Side-chain substitutions in a minibinder against a thioredoxin family protein

A proline, followed directly by an arginine, sits in a loop at the heart of the site addressed on this thioredoxin family protein from Gammaproteobacteria. Around it lie a lysine-rich helix, a short strand and further loops bearing aromatic residues. All structures and outcomes described here came from a computational model and are plausible predictions that no experiment has checked.

Target sequence: MLMANVLKKSVAIATLSLLGSLSSVYALTFEPFTEAKFNTLKKSNSAFLIDVRADWCPTCKKQHEILKDYQTLNPNSGITVLEVDFDKQKQWVKYFKAPRQSTFALYKGNKQIWFAVAETKSEAIFKQLDAVKVVSK

Starting binder sequence: DEVENFINIIKELIEKAKSREFSIEELKILVDVMKDSMMDYFYFEDNGIATEEQIAEIKKYLMILEDLITDKMQETGFYEKLNQ

Folding the sequences together gives this model.
Amino acid sequence: MLMANVLKKSVAIATLSLLGSLSSVYALTFEPFTEAKFNTLKKSNSAFLIDVRADWCPTCKKQHEILKDYQTLNPNSGITVLEVDFDKQKQWVKYFKAPRQSTFALYKGNKQIWFAVAETKSEAIFKQLDAVKVVSK
Amino acid sequence: DEVENFINIIKELIEKAKSREFSIEELKILVDVMKDSMMDYFYFEDNGIATEEQIAEIKKYLMILEDLITDKMQETGFYEKLNQ
Repeated sequence: MLMANVLKKSVAIATLSLLGSLSSVYALTFEPFTEAKFNTLKKSNSAFLIDVRADWCPTCKKQHEILKDYQTLNPNSGITVLEVDFDKQKQWVKYFKAPRQSTFALYKGNKQIWFAVAETKSEAIFKQLDAVKVVSK
Repeated sequence: DEVENFINIIKELIEKAKSREFSIEELKILVDVMKDSMMDYFYFEDNGIATEEQIAEIKKYLMILEDLITDKMQETGFYEKLNQ
């Protein structure tokens, strides 16, 4: 009876450890957009945000500060921001159907979850990111 | 000058769009205008048609026009309706 309970706890601990090890979590990260990374994130069913931006765009600066706030507040979101250069990556601006800089397209794997242009309300942005962030058990 | 004509058209669009409201149908047209203007900017830059000074001027006025259009879209919830 006592041995059976110890074995059940050991199996439960091992199962919980394996489930925990399936989750790799990190804070929201910023990376330059590349096709290779985009394909990798789609294939792995990852959460990622396409951020069509330019350095000369004041709205993009406001959006970046909001994303940095999210990064600080959510150390384990597991979200990658892929920064599409509006001036140098025009093919990808067209691909994502961005009508201007300051365009967000949020993905989970192959699925576009959210598309928005010039959004600068933190509550609106956080709500969408919260919907796709990695949930830690 | 093709570039100067483009800049003047953007300025005129800004002035005509200022301080009026737009229907959802009018906003659909303005989104197309915004995309077409972006494509013209790309064409001028990629083909070396515009000087660096003209590119800076294009960016300035395109930003003003784009902000005006997107402010109107946010006021109506335009993209919120499209994200259903």

The 84-residue binder met the target with helices 2, 3 and 4. Each variant was made from the incumbent, the best design up to that point, and compared with it.

The first variant combined M34N and Y41F in helix 2. Binder M34 had packed against target P99 and R100, while Y41 had rested on target F86 and hydrogen-bonded to D87. The variant was far inferior by the score. It yielded no reliable pose, and the loss could not be divided between the shorter, polar side chain at 34 and the missing hydroxyl at 41.

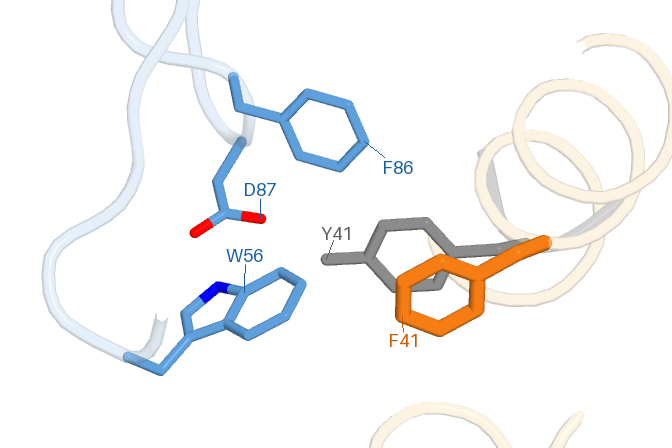
Binder substitution Y41F with target W56, F86 and D87, showing the old side chain in gray, the new one in orange and target residues in blue. Dashes in these pictures mark polar contacts in a single prediction; the text follows the consensus of the predictions, so the two can differ.

E66N in helix 3 was paired with Y79H in helix 4. Binder E66 had engaged target R100 through packing, a salt bridge and a backbone hydrogen bond, and had also hydrogen-bonded to Q101. Binder Y79 had lain against target F115 and V117. By the score, this pair fell far below the incumbent. The binder could not be placed with confidence, and either substitution might have been responsible.

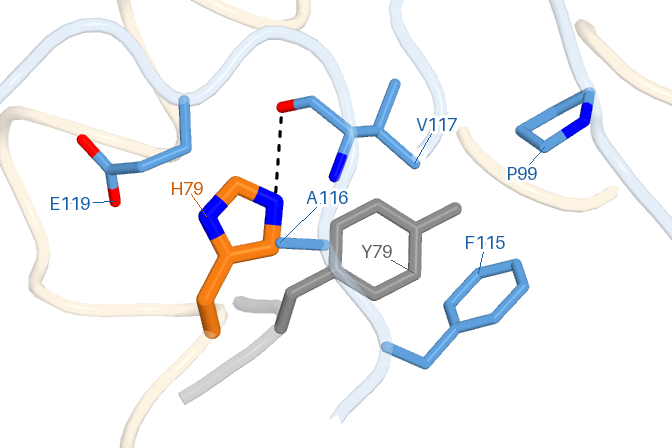
Binder Y79H with target P99, F115, A116, V117 and E119.

Another variant carried M38T in helix 2 and T76I in helix 3. Binder M38 had packed on target F86, V93 and P99, whereas T76 had no consistent contact. This design proved superior by the score and became the incumbent, with both substitutions retained. T38 kept the F86 contact and hydrogen-bonded to the backbone of P99, while I76 stayed off the target. Binder Y79 and N83 gained packing on target A116 and W114, respectively, although M34 lost its contact with target R100 and E66 its backbone hydrogen bond there. A small hydroxyl-bearing side chain may suit the exposed loop backbone, but its effect was not separated from that of T76I.

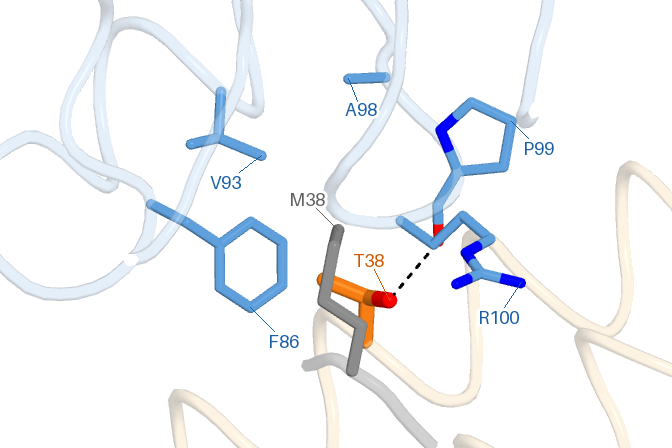
Binder M38T with target F86, V93, A98, P99 and R100.

D46Y replaced a binder aspartate in helix 2 that had packed against target K90 and formed a salt bridge with it. The result was far inferior by the score. Y46 found no lasting contact, and binder N83 lost its hold on target W114 and F115. The bulky ring may have been poorly accommodated beside the lysine, shifting the binder as a whole.

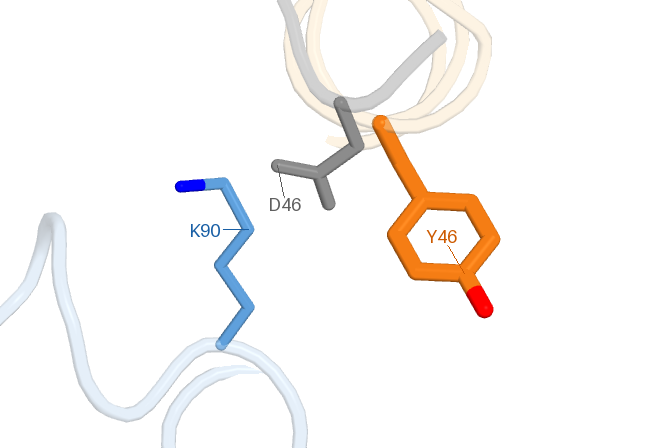
Binder D46Y with target K90.

F42N altered the helix 2 phenylalanine that had lain against target F86, K90 and V93. The score placed it far beneath the incumbent, and no dependable pose emerged. Those target residues offer an aromatic ring, a lysine's hydrocarbon stem and a valine, a nonpolar surface that a small amide would probably cover poorly.

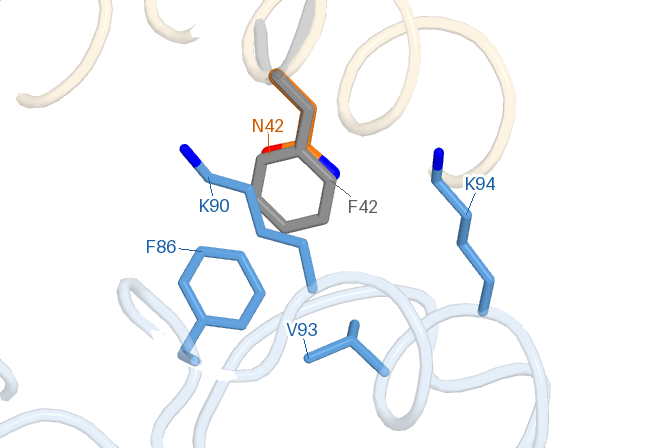
Binder F42N, overlaid on the earlier design's pose, with target F86, K90, V93 and K94.

M34F changed only the binder methionine resting on target P99. This variant was far inferior by the score, and its position on the target was uncertain. Since phenylalanine is also hydrophobic, the likely difficulty was shape: a flexible methionine can adapt to the proline where a rigid ring may not fit.

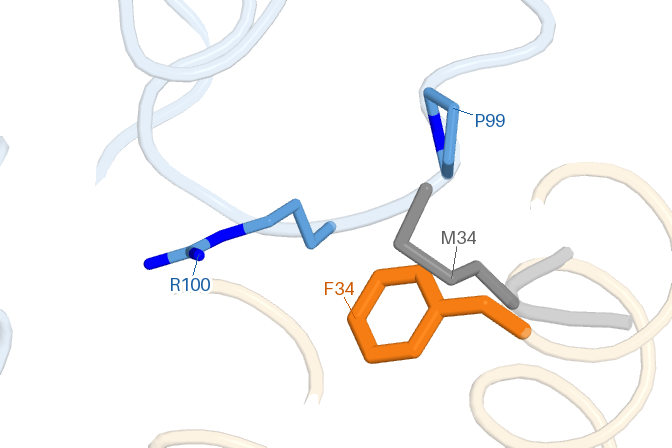
Binder M34F, overlaid on the earlier design's pose, with target P99 and R100.

In helix 3, T70D replaced a binder threonine that had packed on target A118. By the score it was inferior. D70 kept that contact, hydrogen-bonded to target T59 and formed a salt bridge with R100. Binder K59 also gained a salt bridge with target D87, and V31 packed on P99. However, binder D67 lost its own bridge to R100, and M34 left P99. The new acid may have merely competed for an arginine that already had a partner.

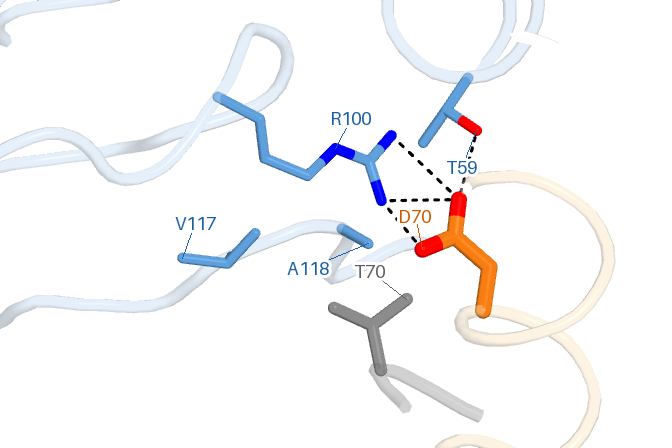
Binder T70D with target T59, R100, V117 and A118.

Y79K was made where the binder tyrosine now spanned target F115, A116 and V117. The substitution left the design far inferior by the score, without a credible pose. This nonpolar stretch of strand probably needs a broad ring, which neither lysine nor the smaller, more polar histidine tried earlier would have matched.

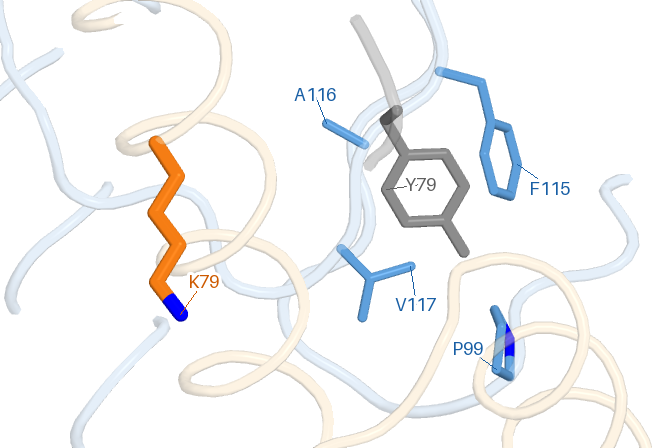
Binder Y79K, overlaid on the earlier design's pose, with target P99, F115, A116 and V117.

K59I and Q74E were introduced together in helix 3. Binder K59 had only grazed target W56 and D87, and Q74 had hydrogen-bonded to the backbone of target A118. The incumbent remained superior by the score. I59 packed on W56, while E74 packed against target K121 and formed a salt bridge with it, but also came close to the like charge of E119. That repulsion and the lost backbone bond were possible costs, as was removing the lysine.

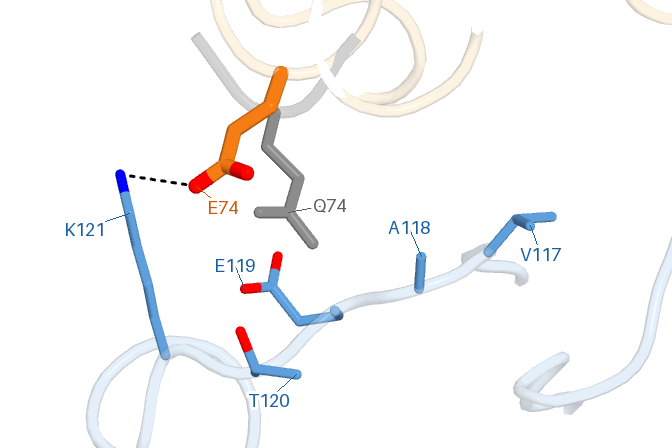
Binder Q74E with target V117, A118, E119, T120 and K121.

K59V changed the same binder lysine alone, at the margin of target W56 and D87. It came out inferior by the score. V59 made no persistent contact with the target. Taken with the isoleucine variant, this suggested that a long, positive side chain near D87 contributed more than its faint contacts implied.

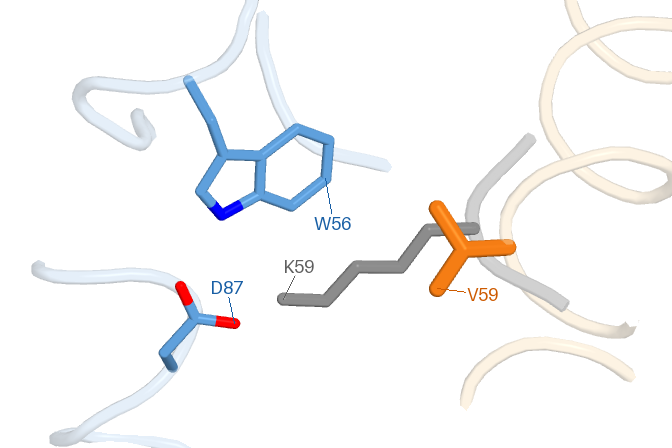
Binder K59V with target W56 and D87.

K35F replaced a binder lysine in helix 2 that had packed against target K97 and P99. The variant was far superior by the score and was carried forward as the incumbent. F35 touched target K94, K97, A98 and P99, although binder N83 lost its hydrogen bond to the backbone of target F115. The ring probably gained by covering the proline, the alanine and the lysine stems together, while removing a positive charge from an already positive patch.

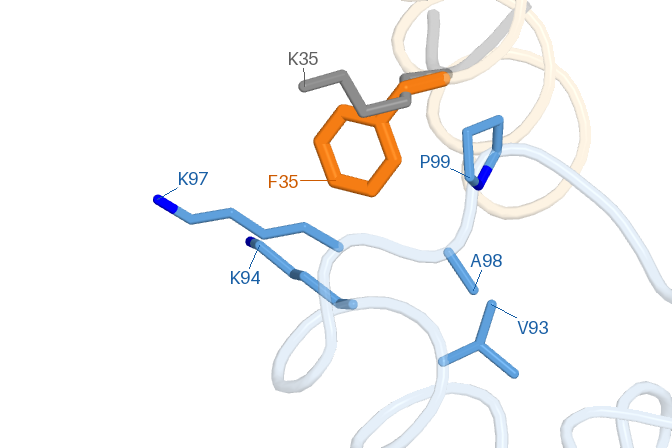
Binder K35F with target V93, K94, K97, A98 and P99.

M34K was then combined with F42Y. Binder M34 had packed on target P99, and F42 on target F86, K90 and V93. By the score, the combination was far inferior. Both new residues kept the old packing and added a hydrogen bond to the target backbone, K34 at P99 and Y42 at F86, and binder V31 also packed on P99. The contacts therefore did not explain the result, though burying a charge or a hydroxyl can cost more than a hydrogen bond returns.

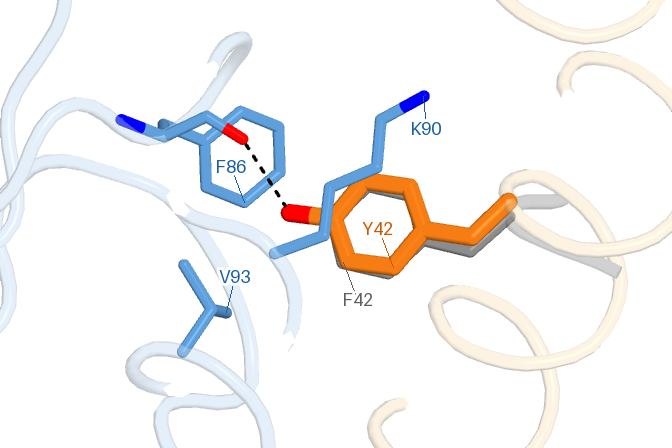
Binder F42Y with target F86, K90 and V93.

D67H replaced the helix 3 aspartate that had formed a salt bridge with target R100. The score rated it inferior to the incumbent. Binder H67 made only glancing contact with the arginine, so the lost charge pair was the likely cause.

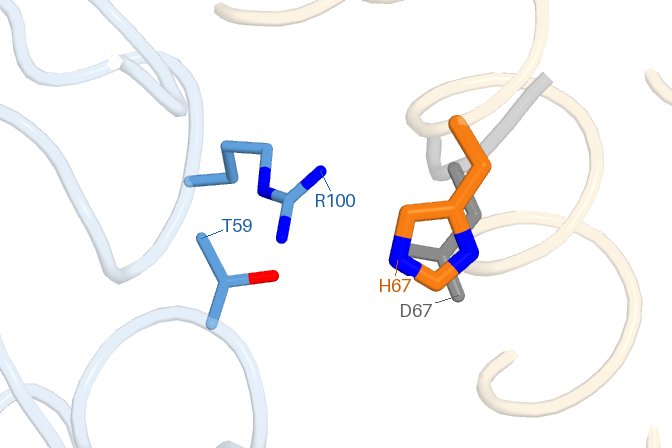
Binder D67H with target T59 and R100.

V31E and D46Q were tested together in helix 2. Binder V31 had just brushed target P99, and D46 had packed on and paired with target K90. The variant was about level by the score, and neither substitution was kept. E31 lightly touched target P99 and F115, while Q46 packed on K90 without a salt bridge. Unless the two changes offset each other, the charge at 46 was dispensable, which pointed to bulk as the problem with tyrosine there.

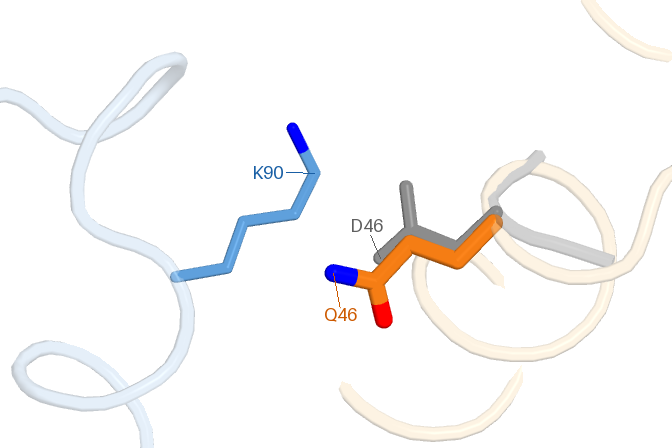
Binder D46Q with target K90.

I55L and E66F were both made in helix 3. Binder I55 had no regular target contact, and E66 by this stage only packed against target R100. Superior by the score, this variant became the incumbent with both changes. L55 remained off the interface and F66 packed on R100, while binder K59 and M63 gained packing on target W56 and Q101, respectively. An aromatic ring can lie favorably along an arginine, which may have helped, but a contribution from I55L could not be excluded.

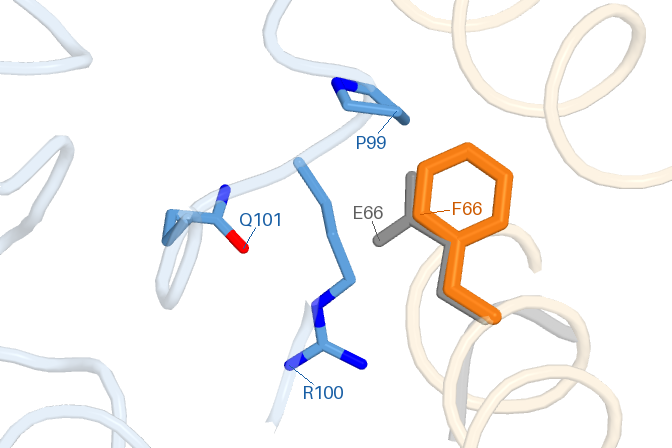
Binder E66F with target P99, R100 and Q101.

M63Q was paired with T70D, also in helix 3. Binder M63 had packed on target W56 and Q101, and T70 on target A118. The pair was inferior by the score. Q63 scarcely reached target R100, while D70 again formed a salt bridge with R100 and packed on A118. Binder F35 lost contact with target A98, and K59 with W56. Reduced packing on the tryptophan may have mattered, but T70D had already been inferior alone, so the effect of M63Q remained unresolved.

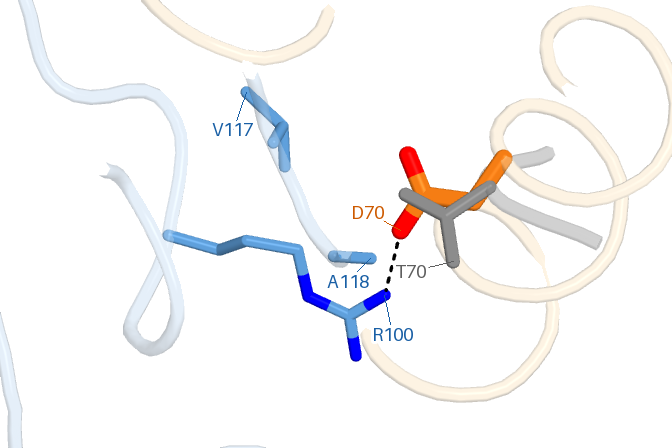
Binder T70D with target R100, V117 and A118.

The best design overall carried K35F, M38T, I55L, E66F and T76I. It was far superior to the starting binder by the score, and its interface was predicted with confidence.

Final binder sequence: DEVENFINIIKELIEKAKSREFSIEELKILVDVMFDSTMDYFYFEDNGIATEEQLAEIKKYLMILFDLITDKMQEIGFYEKLNQ

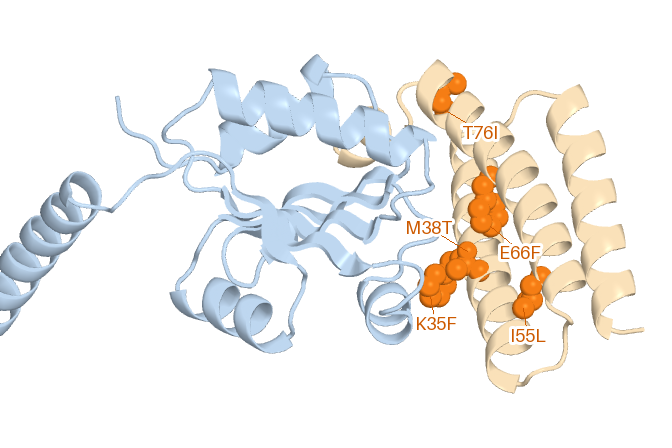
The final complex, with the target in pale blue, the binder in pale orange and side chains that differ from the start as orange spheres.

The predictions favored nonpolar coverage of the target's P99 loop and adjoining helix, with phenylalanine at binder position 35, methionine at 34 and phenylalanine at 42. Binder Y79 supplied a further aromatic anchor on target F115 to V117. Target R100 was best served by an aspartate at binder position 67, alongside a phenylalanine at 66. That phenylalanine and the backbone-bonding threonine at 38 were each favored only as part of a pair. Near target W56, the preferred design kept binder K59 and M63, and near target A118 and E119 it kept neutral T70 and Q74.

The predictions disfavored a rigid ring at binder position 34, a bulky one at 46, a small polar residue at 42, lysine at 79, short branched residues at 59 and an added aspartate at 70. Extra salt bridges and hydrogen bonds often accompanied inferior variants, and the clearest single gain came from an aromatic ring fitted against the target's proline and neighboring lysines.